Nanobody variants against a LytTr DNA-binding domain protein

The target is a LytTr DNA-binding domain protein from Prevotellaceae.

Target sequence: MENKLCFSVYGELYVVDLDRMLYFEADDHYTHVYYSSGTHFMIPFGLAKVEAALSNKGRAGDAFLRLGRKYIVNIRRVFHVNAVKQVAVLADDHGTNYTLRLPKPVLRMLMEDISGKPQITTTQS

Starting nanobody, numbered sequentially rather than by an antibody scheme: QLQLVESGGGLVQAGGSMRLSCAASRNLFGMVLGWHRQAPGKQRELVAKIMGVNEYYADSVKGRFTISRDNTKNTVYLQMNSLKVEDTAVYYCAAVDLRPAERYWGQGTQVTVSS

Here is the predicted structure of the unmutated complex.
């Protein structure tokens, strides 16, 4: 089964394995790729191009949520959300924690949608 | 920024099936997507939602309704089978964008189930 993103530039091919993903993090014109193995590398494409590629991956792409302006996160890997401390935490396969700093409104809405119940955030409509 | 437009509602006999569609004005990638409904005199309630790979259904519709999406068409669907008179409501499409935290609603589409 093909769960890979491929990004081509002249003379180069970048291959990102979605089965191994923890999260993507924006860095100006680059994107950091963090794998569940603890491997980290950069690709020379901004987060918008990563979004476009993921949107075409069906169910494999559907595992990913945009969180704030800097992150695309594999929601299956999030195990802790703390809106008071403004963090979401992922763990890799070796027990290393990755702490993402996010605004309280983003985290409160994420907590509401994960649990299926309102936490402390009122619905904006 | 994001416009949602529901379609596919109408009149259907009890026991019948209907598919609602929700067209978005832009790509829905990375958002939490859902359907809510509001029956006359009642509060709006969640019917179904997709968050990542997880699907959630209200107990009253489990096994009968299926939420799905097609990101290439910017569309969310609600397949409704074995419809009951109690399913009569205005159905609303919802999307949650977590960059920044915004919730968007469609205008609603009427579903009427006759006995």
């Amino acid at each position: 089964m093909e769960n890979k993103l491929c990004f081509s530039v002249y003379g180069e091919l970048y291959v990102v394995d979605l089965d191994r993903m923890l999260y993507f993090e924006a860095d100006d014109h680059y994107t950091h790729v963090y794998y569940s193995s603890g491997t980290h590398f950069m690709i020379p494409f901004g987060l918008a191009k990563v979004e476009a590629a993921l949107s075409n991956k069906g169910r494999a792409g559907d595992a990913f949520l945009r969180l704030g302006r800097k992150y695309i996160v594999n929601i299956r890997r999030v195990f802790h959300v703390n809106a008071v401390k403004q963090v979401a935490v992922l763990a890799d396969d070796h027990g290393t924690n990755y702490t993402l700093r996010l605004p309280k409104p983003v985290l409160r809405m994420l907590m509401e949608d994960i649990s299926g119940k309102p936490q402390i955030t009122t619905t904006q409509s | 920024q994001l416009q949602l437009v529901e379609s596919g509602g109408g009149l259907v006999q009890a026991g019948g099936s209907m598919r609602l569609s929700c067209a978005a004005s832009r790509n829905l990638f990375g958002m939490v997507l859902g359907w809510h409904r509001q029956a006359p005199g009642k509060q709006r309630e969640l019917v179904a939602k997709i968050m990542g790979v997880n699907e959630y259904y209200a107990d009253s519709v489990k096994g009968r309704f299926t939420i799905s999406r097609d990101n290439t068409k910017n569309t969310v669907y609600l397949q409704m089978n074995s419809l009951k008179v109690e399913d009569t409501a205005v159905y609303y499409c919802a999307a949650v964008d977590l960059r920044p935290a915004e919730r968007y609603w469609g205008q609603g589409t009427q579903v009427t189930v006759s006995s």

All structures and effects described here come from computation, not from experiment.

Round 1. The binder takes histidine in place of Phe29 in CDR1 and isoleucine in place of Met51 in CDR2. The starting design cannot be placed reliably on the target, so its contacts are unknown. Predicted binding is essentially unchanged, and the start remains the current lead. The variant does settle into a defined position, with His29 against target Leu54 and Ser55 and hydrogen-bonded to the Gly61 backbone, and Ile51 against target Leu65, Asp113 and Ile114.

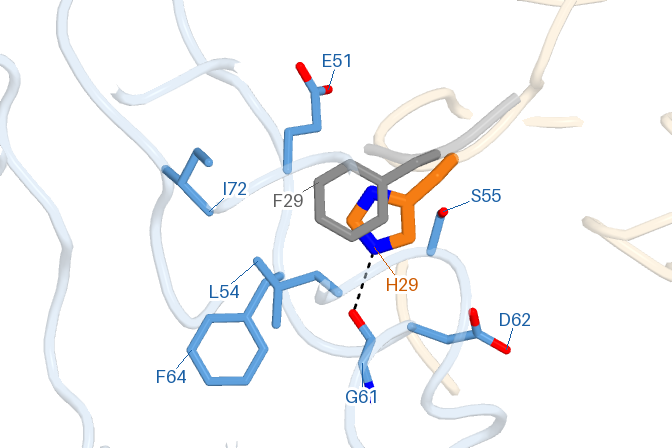
Histidine (orange) in place of binder Phe29 (gray), with target residues including Leu54, Ser55 and Gly61 in blue. Throughout, dashed lines are the polar contacts of just the one model drawn; the text goes by what most predictions agree on, which may be fewer bonds.

Round 2. Histidine goes in place of Tyr56 in CDR2, while CDR3 takes proline in place of Leu98, valine in place of Ala101 and lysine in place of Glu102. The set is predicted to impair binding and is dropped. With neither design reliably placed, there are no contacts to explain why.

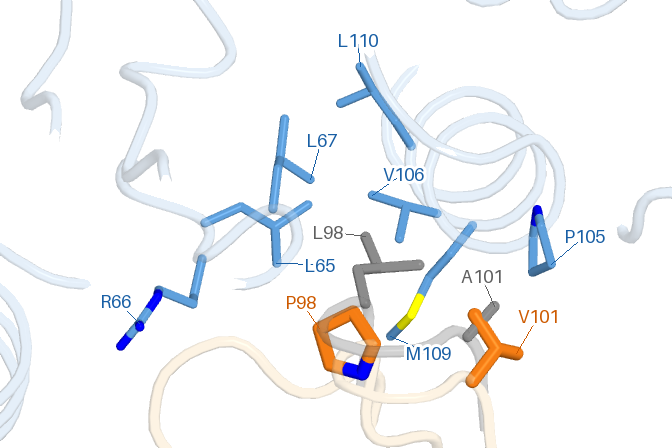
Proline in place of Leu98 and valine in place of Ala101, with target Leu67, Val106 and Met109.

Round 3. Lysine in place of Tyr56 is paired with glycine in place of Arg103 in CDR3. Predicted binding stays about level, and the current lead is kept. The binder's position is still uncertain, so this says little about either residue.

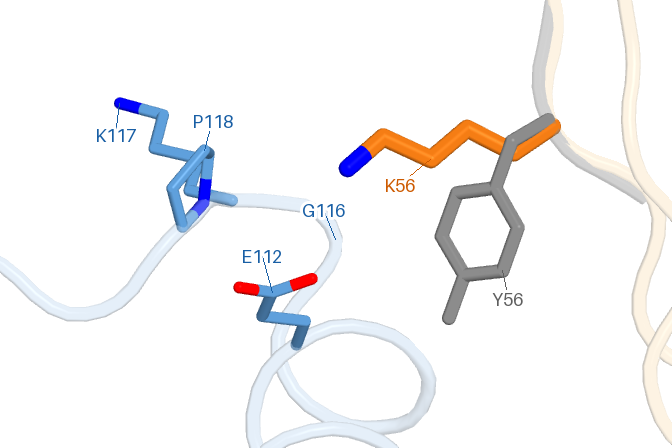
Lysine in place of Tyr56, with the old binder laid onto the new pose beside target Glu112, Gly116 and Lys117.

Round 4. All three loops change, with phenylalanine in place of Met31, lysine in place of Met51, valine in place of Ala101 and serine in place of Arg103. Together they are predicted to impair binding, and none is retained. No dependable complex emerges to show which is responsible.

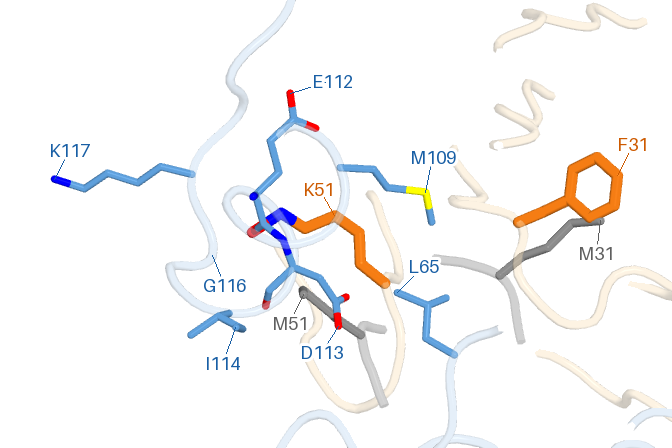
Lysine in place of Met51 and phenylalanine in place of Met31, with target Leu65, Asp113 and Ile114.

Round 5. CDR2 receives arginine in place of Lys49 and asparagine in place of Glu55. The pair is predicted to impair binding, so the start stays the current lead. The loop loses a negative charge, but without a trustworthy structure that cannot be tied to the result.

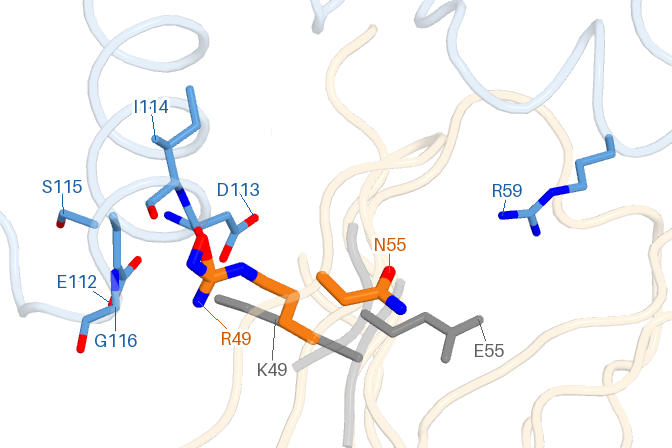
Arginine in place of Lys49 and asparagine in place of Glu55, with target Arg59, Glu112 and Asp113.

Round 6. CDR2 takes isoleucine in place of Met51 and threonine in place of Val53. This is predicted to improve binding greatly, and the variant becomes the current lead. In the now well-defined complex, Ile51 rests on target Asp113 and Ile114, while Thr53 lies against target Asp62 and Ala63 and hydrogen-bonds to Arg76. Threonine keeps valine's branched shape but offers a hydroxyl, which probably suits these charged neighbours. Isoleucine may help seat the loop, since the round 1 variant also carries it and has a defined position.

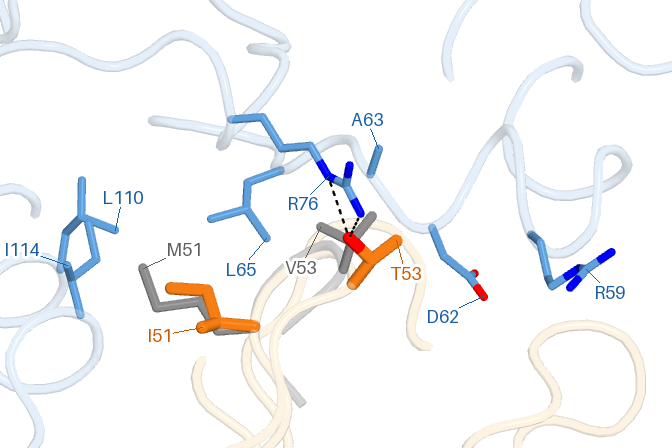
Threonine in place of Val53 and isoleucine in place of Met51, with target Asp62, Ala63, Arg76 and Ile114.

Round 7. CDR1 gets leucine in place of Asn27, serine in place of Met31 and isoleucine in place of Val32, and CDR3 gets phenylalanine in place of Pro100. Val32 sits against target Asp113, whereas Asn27, Met31 and Pro100 only graze target Ser55, Leu65 and Val106, respectively. The combination is predicted to improve binding and is carried forward. Leu27 reaches target Glu51 and Phe100 lies on target Arg69, while positions 31 and 32 keep their contacts. The binder's own framework Arg69 gains a hydrogen bond to the target Asp62 backbone, and binder Ala101 leaves target Met109. Extra packing at 27 and 100 is a plausible cause, though neither replacement is tested alone.

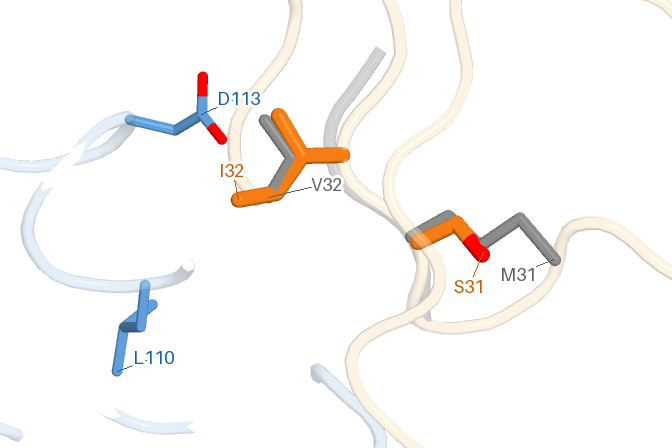
Isoleucine in place of Val32 and serine in place of Met31, with target Leu110 and Asp113.

Round 8. Lysine in place of Phe29 comes with methionine in place of Glu102. Phe29 nestles among target Glu51, Leu54, Ser55, Phe64 and Ile72, while Glu102 just brushes target Met109. The pair is predicted to impair binding severely and is discarded. Lys29 touches target Ser55 and Gly61 and forms a salt bridge with Asp62, but abandons the hydrophobic residues, and Met102 stays peripheral. Binder Leu27 loses its packing, Gly30 its backbone hydrogen bond to target Arg66, and framework Arg69 its hydrogen bond. The ring probably anchors CDR1 in a way a salt bridge cannot.

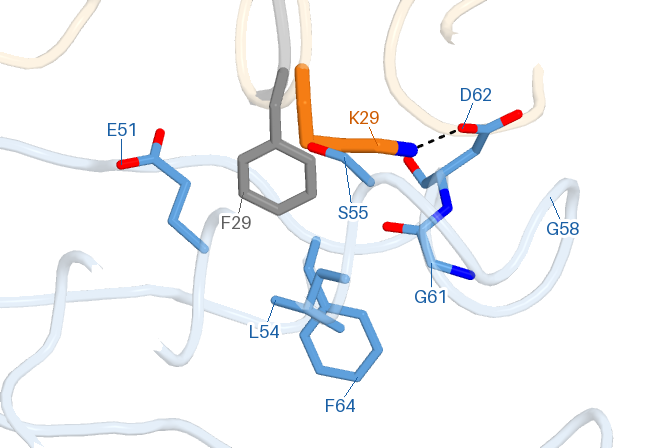
Lysine in place of Phe29, with target Leu54, Ser55, Asp62 and Phe64.

Round 9. Valine goes in place of both Ile32, which touches target Asp113, and Thr53, which meets target Asp62, Ala63 and Arg76. The change is predicted to impair binding, so the current lead stands. Both valines preserve the packing, but the hydrogen bond to Arg76 disappears, as does binder Leu27's contact with target Glu51. The missing hydroxyl is a likely cause, although the smaller residue at 32 may contribute.

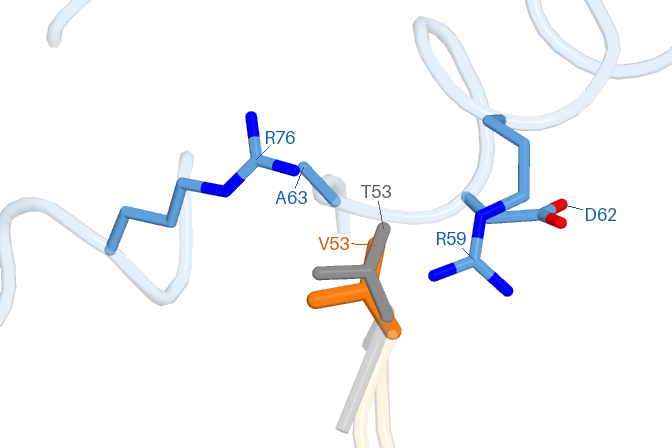
Valine in place of Thr53, with target Asp62, Ala63 and Arg76.

Round 10. CDR3 takes isoleucine in place of Leu98, methionine in place of Glu102, and histidine in place of both Arg103 and Tyr104. Leu98 fits against target Leu67, Met109 and Leu110 and shares a backbone hydrogen bond with Gly68. Arg103 forms a salt bridge with target Asp113, Glu102 skims target Met109, and Tyr104 has no consistent partner. The set is predicted to impair binding heavily and is dropped. The binder can no longer be placed reliably, perhaps because the hydrophobic fit and the charge pair are disturbed together.

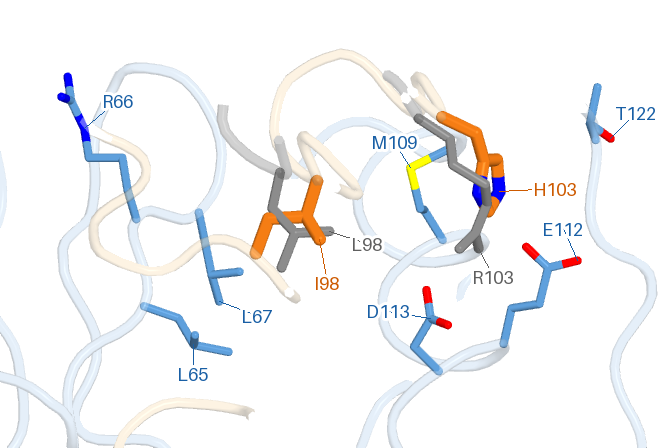
Isoleucine in place of Leu98 and histidine in place of Arg103, with the variant laid onto the earlier design's pose beside target Leu67, Met109 and Asp113.

Round 11. Histidine in place of Leu98 and phenylalanine in place of Arg103 alter the residues facing the target's Leu67 patch and Asp113. They are predicted to impair binding sharply, and neither is kept. No dependable complex remains. Histidine is probably too polar for that patch, and phenylalanine cannot form a salt bridge, but their effects are not separated.

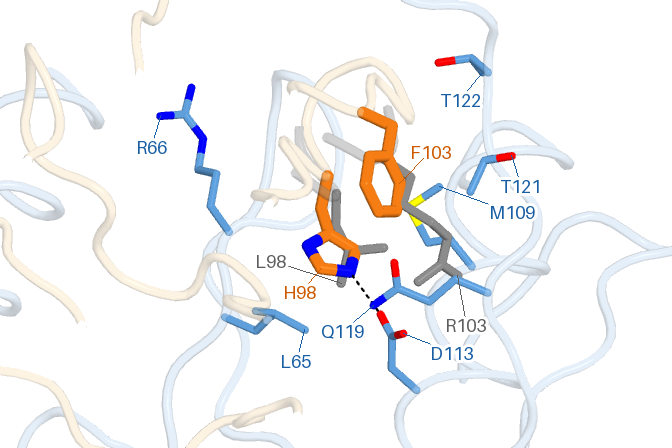
Histidine in place of Leu98 and phenylalanine in place of Arg103, with target Leu65, Met109 and Asp113.

Round 12. Methionine goes in place of Ser31, which lightly touches target Leu65, and arginine in place of Tyr56, which makes no lasting contact. Predicted to improve binding, this variant becomes the current lead. Arg56 hydrogen-bonds to the target Ile114 backbone, while Met31 remains marginal. Binder Ile32 also gains contact with target Leu65, and binder Lys49 forms a salt bridge with target Asp113, although the framework hydrogen bond to target Asp62 is lost. The contacts suggest that arginine secures CDR2, without excluding a part for methionine.

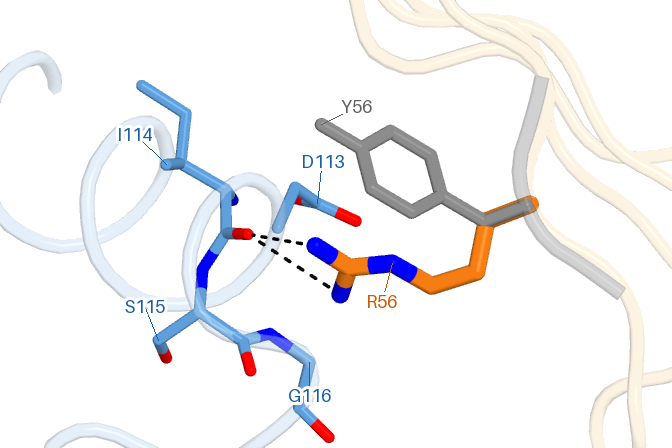
Arginine in place of Tyr56, with target Asp113, Ile114, Ser115 and Gly116.

Round 13. Tyrosine in place of Gly52 in CDR2 accompanies arginine in place of Val96 in CDR3. Gly52 lies just within reach of target Asp62, Ala63, Leu65 and Ile75, and Val96 rests on target Met109. The pair is predicted to impair binding greatly and is set aside. Tyr52 presses on Ala63 and Ile75, and Arg96 keeps Met109 while pairing with target Asp113, which binder Ile51 now touches too. However, the binder loses the Gly30 backbone bond, the Ile32 contact with Leu65 and the Lys49 salt bridge. The added bulk may shift the loops, and Arg96 may compete with Lys49.

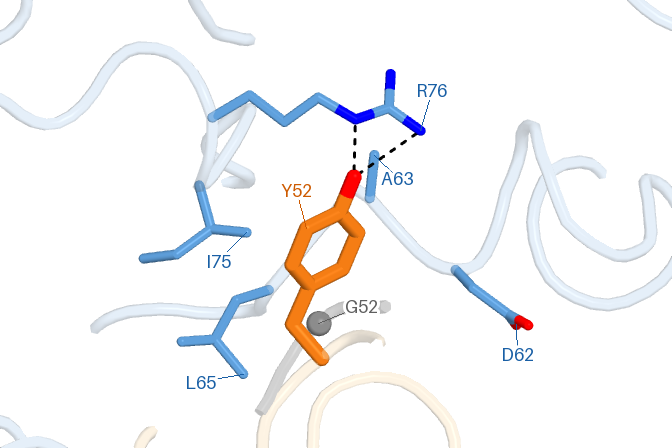
Tyrosine in place of Gly52, with target Ala63, Leu65 and Ile75.

Round 14. The binder takes tyrosine in place of Thr53, the partner of target Arg76, and isoleucine in place of Leu98, on the target's Leu67 patch. These replacements are predicted to impair binding severely, leaving the current lead unchanged. The complex becomes uncertain, as it does with Ile98 in round 10. Branching nearer the backbone may fit poorly at 98, though the bulky tyrosine could also be responsible.

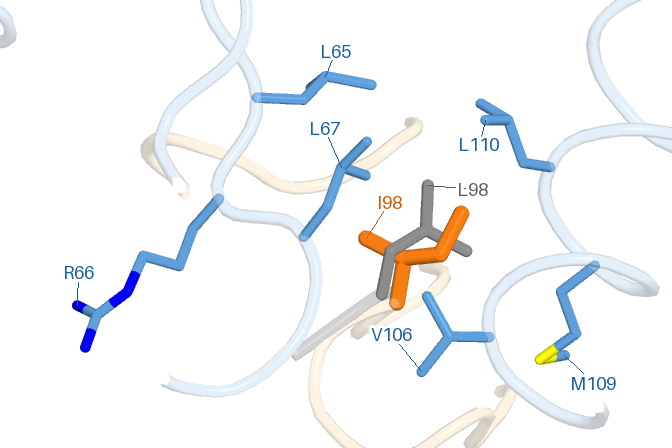
Isoleucine in place of Leu98, with target Leu67, Met109 and Leu110.

Round 15. Arginine goes in place of Thr53, beside target Asp62, Ala63 and Arg76, and tyrosine in place of Val96, on target Met109. The variant is predicted to impair binding and is not kept. Both positions retain their packing and binder Ile51 gains target Asp113, but Arg53 trades the hydrogen bond for a positive charge close to target Arg59 and Arg76. Binder Arg103 also loses its salt bridge to Asp113. Repulsion and the lost polar contacts probably account for the decline.

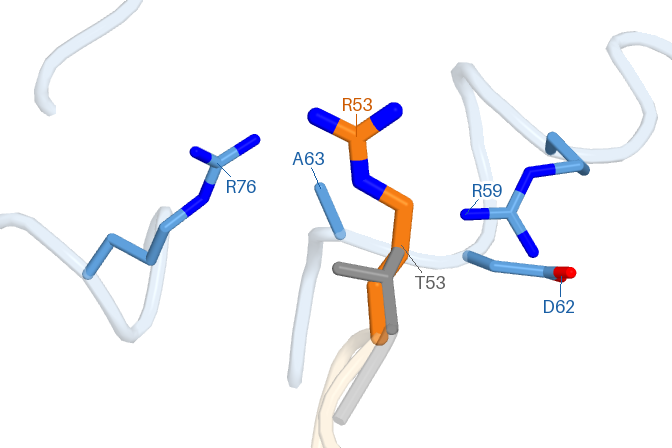
Arginine in place of Thr53, with target Arg59, Asp62 and Arg76.

Round 16. Serine goes in place of Phe29, which occupies the target patch around Leu54, Phe64 and Ile72, and methionine in place of Ile51, which lies on target Ile114. This is predicted to impair binding by a wide margin, and the current lead holds. Met51 still meets Ile114, whereas Ser29 only touches target Ser55 and hydrogen-bonds to the Glu51 backbone. As in round 8, a polar contact seems a poor substitute for the ring. Histidine's neutral result in round 1 comes against a start with no defined interface to lose.

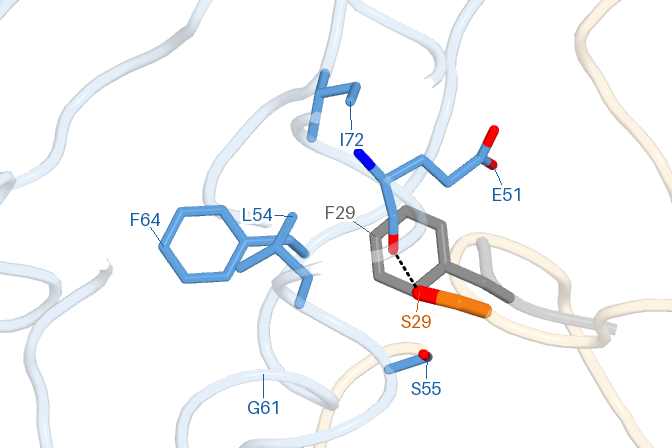
Serine in place of Phe29, with target Glu51, Leu54, Phe64 and Ile72.

The best-ranked design is that of round 12, which is predicted to bind far better than the start and differs from it by Leu27, Ile32, Ile51, Thr53, Arg56 and Phe100.

Final sequence: QLQLVESGGGLVQAGGSMRLSCAASRLLFGMILGWHRQAPGKQRELVAKIIGTNERYADSVKGRFTISRDNTKNTVYLQMNSLKVEDTAVYYCAAVDLRFAERYWGQGTQVTVSS

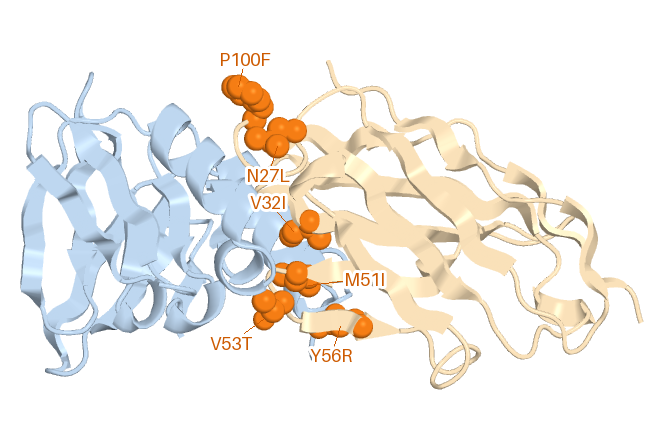
The final complex, with the target pale blue, the binder pale orange and the side chains that differ from the start as orange spheres.

The predictions favor a binder with hydrophobic anchors in CDR1 and CDR3: phenylalanine at 29 for target Leu54, Phe64 and Ile72, and leucine at 98 for target Leu67, Met109 and Leu110. Backbone hydrogen bonds from binder Gly30 and Leu98 to target Arg66 and Gly68 accompany them, as does nonpolar packing from 27, 32, 51 and 100. Position 53 does best with a small hydroxyl-bearing side chain facing target Arg76. Basic residues suit the end of the target helix spanning Glu112 to Ile114, where binder Lys49 and Arg103 make salt bridges and Arg56 reaches the backbone.

The predictions disfavor lysine or serine at 29, any tested substitute for Leu98, positive charge at 53, and bulky side chains at 52, 53 or 96. Because every round combines replacements, these preferences are inferences. A new salt bridge or hydrogen bond is not expected to help when it costs an anchor or the contacts around it.